The binder covers a patch of ThiS, a sulfur carrier protein from Mucispirillum, made of short strands, their neighbouring loops and the glycine-rich tail. The patch mixes hydrophobic side chains with charged groups and exposed backbone.

Target sequence: MNVKINGENHTFNDNITLENIIKELNITINSIVAEVNGQVITKEKFSNTVIKDNDVIELIKFVGGG

Starting nanobody: QVQLVESGGGLVQAGGSLRLSCAASGSTSSISLMGWYRQAPGKQRDFLAVISRVGSPVYADSVKGRFTISRDNAKNTAYLQMNSLKVEDTAVYYCAAGLAGLLDGTYWGQGTQVTVSS

This is the structural model for those sequences.
Amino acid sequence: MNVKINGENHTFNDNITLENIIKELNITINSIVAEVNGQVITKEKFSNTVIKDNDVIELIKFVGGG
Amino acid sequence: QVQLVESGGGLVQAGGSLRLSCAASGSTSSISLMGWYRQAPGKQRDFLAVISRVGSPVYADSVKGRFTISRDNAKNTAYLQMNSLKVEDTAVYYCAAGLAGLLDGTYWGQGTQVTVSS
Repeated sequence: MNVKINGENHTFNDNITLENIIKELNITINSIVAEVNGQVITKEKFSNTVIKDNDVIELIKFVGGG
Repeated sequence: QVQLVESGGGLVQAGGSLRLSCAASGSTSSISLMGWYRQAPGKQRDFLAVISRVGSPVYADSVKGRFTISRDNAKNTAYLQMNSLKVEDTAVYYCAAGLAGLLDGTYWGQGTQVTVSS
């Protein structure tokens, strides 16, 4: 499936979680807040957020977000 | 570069209300998240609330129902409405901004003191 992350296109397996995407990108989870299609997702919800085809994700350094 | 300036802090009686403002200037088009934190003496800086550009908010459990974050994108300003204030809400309150992407860290304001007296 195709996903846009921070303005760049990426391809992942179906049913991947936001947590696993962040790990595959080698991003440290501390101090990260995500927006998925404009909705704020904090780190405690990363493992329960399943990413869908054509989702738009913004990963943001934001200390203590969540 | 983004600069944040907080205002609206002060002394208030327990049970009272205050509204904090955070005006952003500089490269404000890059701001994706705006949020509020606080730090009491001898404690770590605590997350309170964050809001996205589209108005999606998240609150810490400790302030849900009493505090409301909002933002005016035309003014590049975030607000924190604080109701039913308690003595334990006494702290320095900091505005924070997160820019789109991962290249920059979190931007912070100077802080504004809120003191809640019994």

Both chains are numbered sequentially, without an antibody numbering scheme. Nothing is measured in a lab: the structures are predictions, and each outcome rests on a computed score for the interface. Every change is made to the binder and compared with the reference, the best design so far.

## Design 1: S52N

S52, in CDR2, hydrogen-bonds to the backbone of target G38. What does the longer asparagine do here?

Result: The design ranks better and becomes the reference. N52 keeps that bond, adds one to target E35, and rests against target E35 and V40. Its amide probably bridges partners that serine cannot reach together.

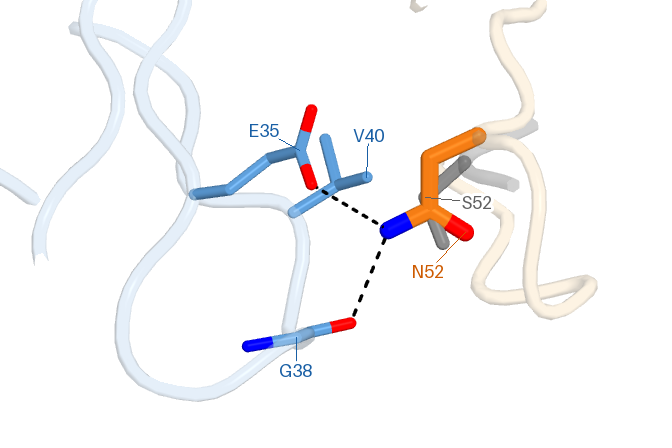
S52N with target E35, G38 and V40, showing the old side chain in gray, the new in orange and the target in blue. Only one of the repeated predictions is pictured each time, with dashes for its possible hydrogen bonds; the text goes by what most predictions agree on, which may be fewer bonds.

## Design 2: A97M

A97, in CDR3, only grazes target F62. How does methionine fare?

Result: Predicted affinity is lower, so the change is dropped. M97 gets no better hold on target F62, while binder S32 loses its hydrogen bond to target E35 and binder V50 leaves F62. The bulk seems to disturb other contacts.

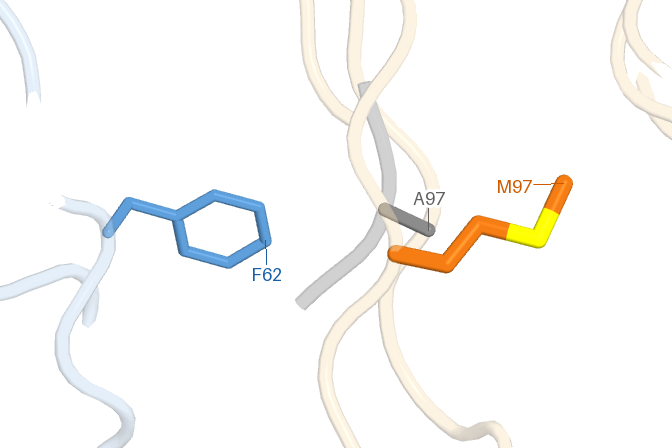
A97M with target F62.

## Design 3: G98Y and L99A

In CDR3, G98 brushes target I60, K61 and F62, and L99 brushes I60. What if one grows and the other shrinks?

Result: The design ranks far worse, with no reliable binding pose. Tyrosine may not fit where glycine sits, but the two effects cannot be separated.

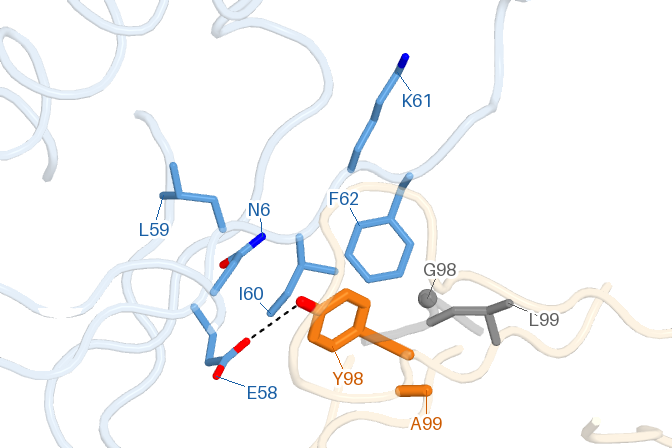
G98Y and L99A with target N6 and E58 through F62.

## Design 4: L33V and A97P

L33, in CDR1, lies against target V33, I60 and F62, while A97 skims F62. Do valine and proline suit these places?

Result: The pair is inferior by the score. The shorter binder residue 33 no longer reaches target V33, and binder S32 loses its bond to target E35. P97 and other CDR3 residues gain backbone hydrogen bonds to the target, apparently too little compensation.

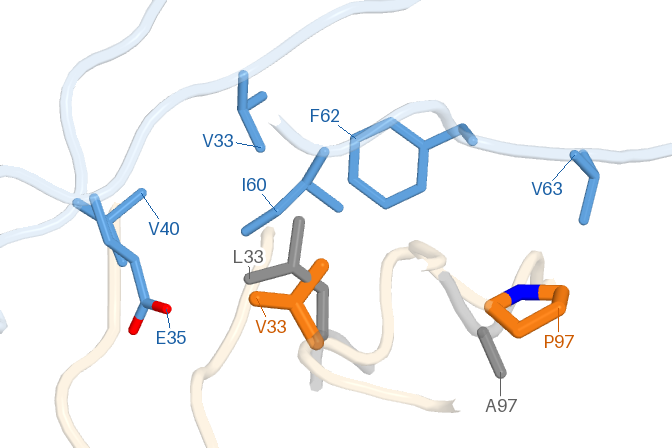
L33V and A97P with target V33, E35, I60, F62 and V63.

## Design 5: V50L and L102V

V50, in CDR2, touches target F62, and L102, in CDR3, sits against target I27, L59, I60 and K61. What happens when they trade side chains?

Result: The swap is expected to hurt. L50 adds contact with target V33, but V102 hardly reaches the target, and binder S56 and T106 lose bonds to its backbone. Losing leucine's reach at 102 is a plausible cause.

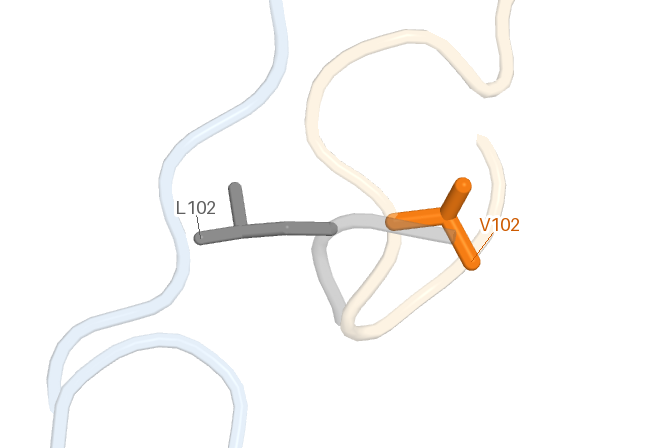
L102V, with the old binder laid onto the new pose and no target residue near enough to draw.

## Design 6: S32Q and D104N

S32, in CDR1, hydrogen-bonds to target E35 and touches I60. D104, in CDR3, is in slight contact with target K61. How do two amides compare?

Result: Predicted affinity is higher, and both changes enter the reference. Q32 keeps serine's contacts and also lies along target E35. N104 stays peripheral, while binder G101 gains a backbone bond to target K61. Glutamine's length may help, though neither change is tested alone.

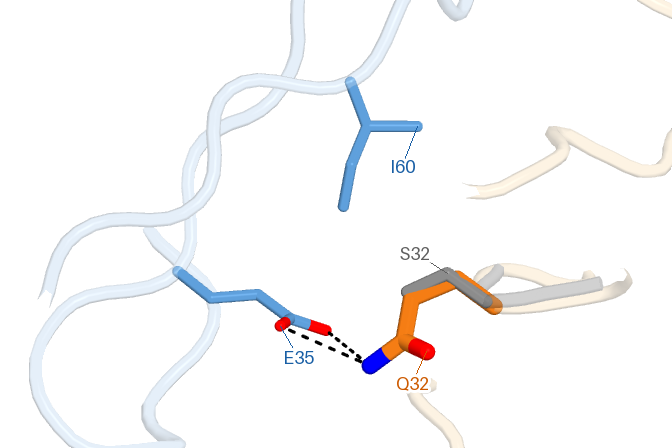
S32Q with target E35 and I60.

## Design 7: L33S and N104H

L33 contacts target V33, I60 and F62, whereas N104 just brushes K61. What follows from serine and histidine here?

Result: The design ranks far worse and has no dependable pose. Serine probably leaves the hydrophobic patch uncovered, consistent with design 4, although histidine may contribute.

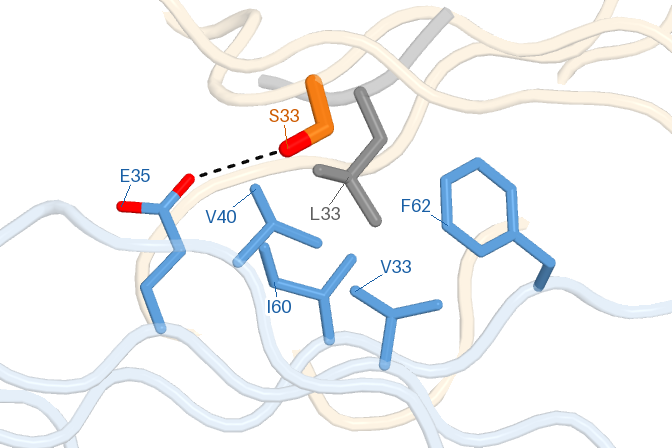
L33S with target V33, I60 and F62.

## Design 8: V50Q and L99F

V50 rests on target F62, and L99 grazes I60. How do a polar residue at 50 and an aromatic one at 99 fare?

Result: Predicted affinity falls sharply, and the binder cannot be placed with confidence. An amide may sit poorly against target F62, or the new ring may crowd CDR3.

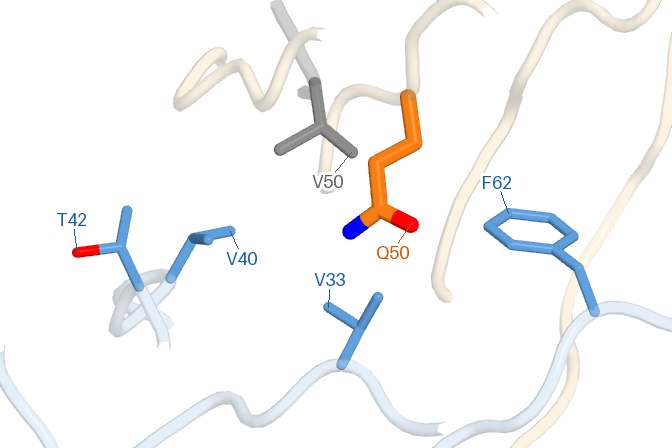
V50Q with target V33, V40, T42 and F62.

## Design 9: V58L and T106L

V58, in CDR2, touches target V40 and T42. T106, in CDR3, touches target F62 and hydrogen-bonds to the backbone of V63. What does leucine do at both?

Result: The pair is far inferior by the score, with no trustworthy pose. Leucine cannot make threonine's side-chain hydrogen bond, but its shape could be the problem at either position.

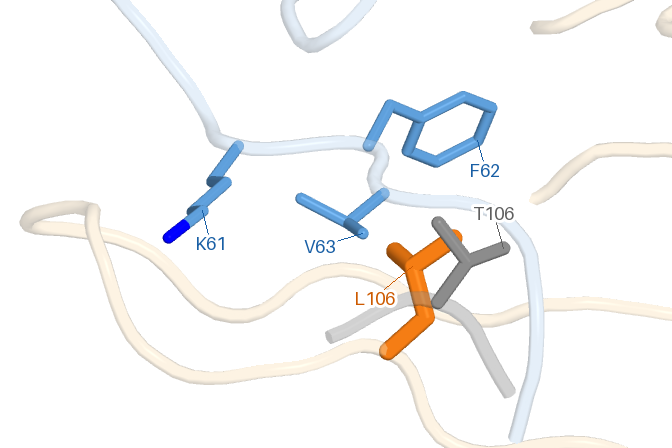
T106L with target K61, F62 and V63.

## Design 10: N52R

N52 bonds to target E35 and the G38 backbone, and touches V40. How does a positive charge fare beside that glutamate?

Result: Arginine is expected to hurt badly, and no convincing pose emerges. Despite the complementary charge, it is probably too long for this site.

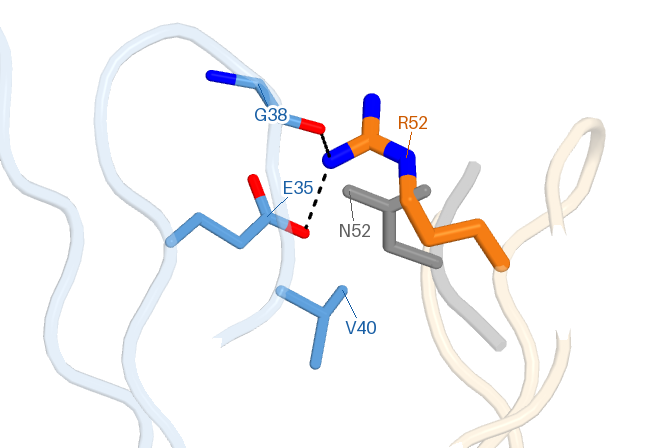
N52R with target E35, G38 and V40.

## Design 11: V54I and V58Q

In CDR2, V54 skims target G38, and V58 meets target V40 and T42. What comes of lengthening both?

Result: The design ranks better and becomes the reference. I54 settles against target G38. Q58 keeps valine's contacts and adds hydrogen bonds to target K45 and the V40 backbone. Together these gains seem to outweigh a possible repulsion between binder K64 and target K45.

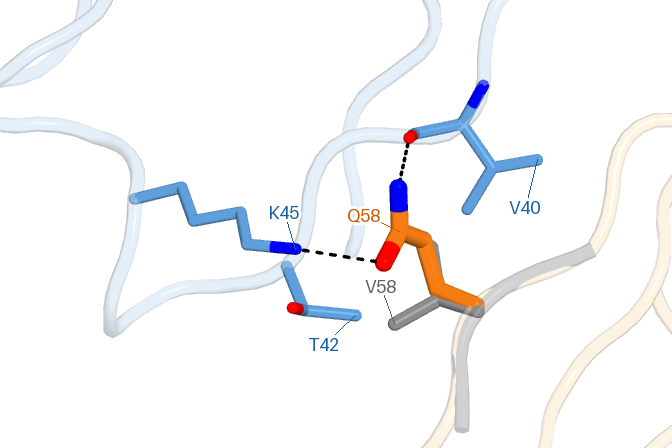
V58Q with target V40, T42 and K45.

## Design 12: L103E and T106F

L103, in CDR3, has no lasting target contact. T106 touches target F62 and bonds to the V63 backbone. How do glutamate and phenylalanine compare?

Result: The pair is superior by the score, and both are carried forward. F106 gives up the hydrogen bond but spreads across target K61, F62 and V63, while binder framework residue F47 gains contact with target G65 and G66. E103 makes no stable contact, so the ring is the likelier contributor.

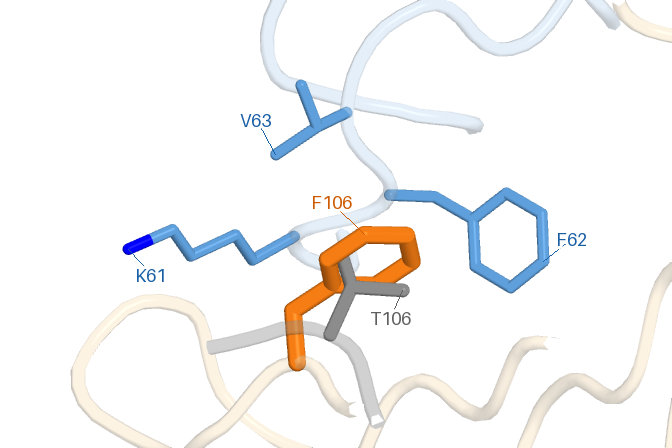
T106F with target K61, F62 and V63.

## Design 13: N52S

N52 still links target E35, G38 and V40. What does restoring serine do in this altered binder?

Result: Predicted affinity is much lower, so asparagine stays. S52 touches target E35 but makes neither hydrogen bond, supporting the idea that the amide anchors CDR2.

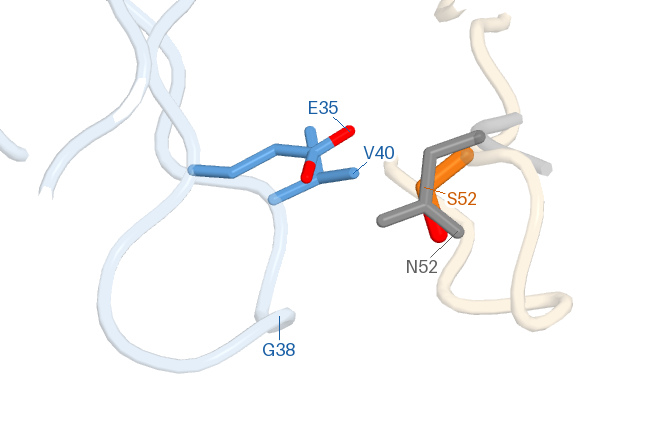
N52S with target E35, G38 and V40.

## Design 14: F106L

F106 covers target K61, F62 and V63. What if leucine takes its place?

Result: The design ranks far worse. L106 retains target F62 and V63 but loses K61, and binder F47 leaves the target's tail. The ring's broad face appears to matter beyond simple hydrophobicity.

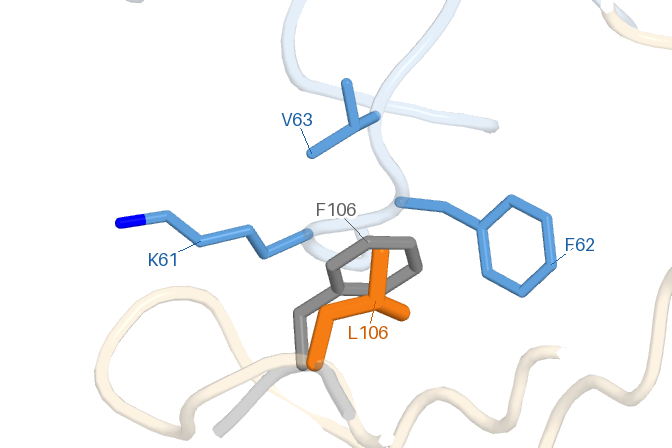
F106L with target K61, F62 and V63.

## Design 15: G35E

Binder G35, in CDR1, lightly touches target F62. What does glutamate do there?

Result: It is far inferior by the score. The new side chain presses against target F62, while binder L33 and Y37 lose contact with that ring and Y37 loses its bond to the target V63 backbone. A charged group probably disrupts this hydrophobic cluster.

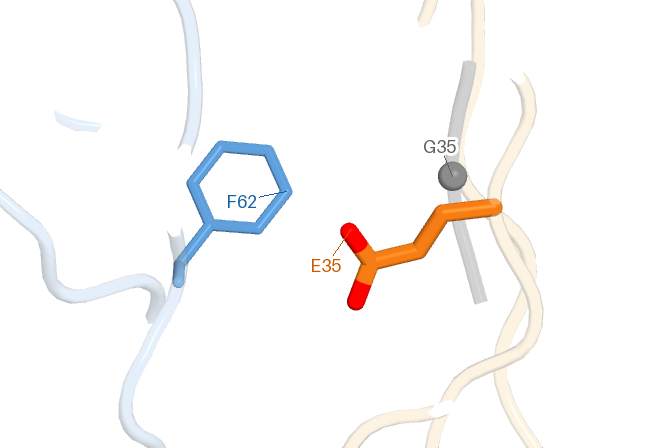
Binder G35E with target F62.

## Design 16: N52R and G98V

N52 bonds to target E35 and G38, and G98 skims target I60, K61 and F62. How do arginine and valine fare together?

Result: Predicted affinity is far lower, with no credible pose. Arginine alone does the same in design 10, so valine's effect is unknown.

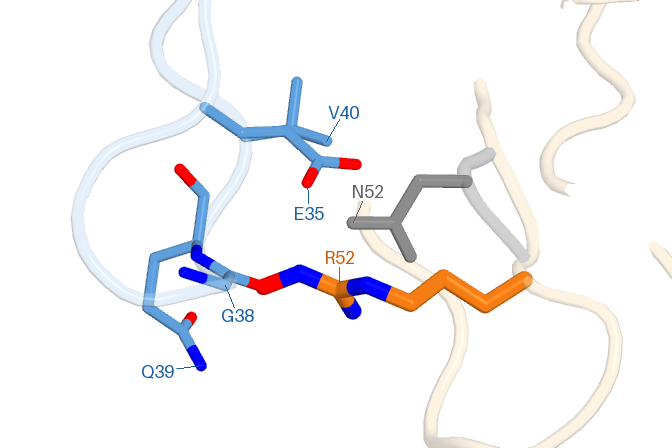
N52R with target E35, G38, Q39 and V40.

## What the target wants

Design 12 is the best overall, ranking far above the start with a confidently predicted interface. It carries S32Q, S52N, V54I, V58Q, L103E, D104N and T106F.

Final sequence: QVQLVESGGGLVQAGGSLRLSCAASGSTSSIQLMGWYRQAPGKQRDFLAVINRIGSPQYADSVKGRFTISRDNAKNTAYLQMNSLKVEDTAVYYCAAGLAGLENGFYWGQGTQVTVSS

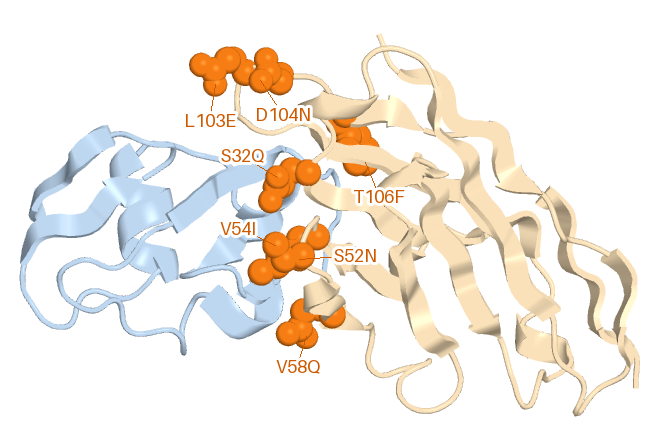
The final complex, with the target pale blue, the binder pale orange and the changed side chains as orange spheres.

The predictions favor a hydrophobic cluster around target F62, supplied by binder L33, Y37, V50 and F106, with leucine at binder 102 reaching target I27 and L59. Beside it they favor neutral amides: Q32 and N52 for target E35, and Q58 for target K45 and the V40 backbone. Binder I54 covers target G38. Single changes give the firmest support to asparagine at 52 and to phenylalanine over leucine at 106.

The predictions disfavor arginine or serine at binder 52, glutamate at 35 and methionine at 97. Shortening binder L33 or L102, making V50 polar and enlarging G98 also look risky, though that evidence comes only from paired changes.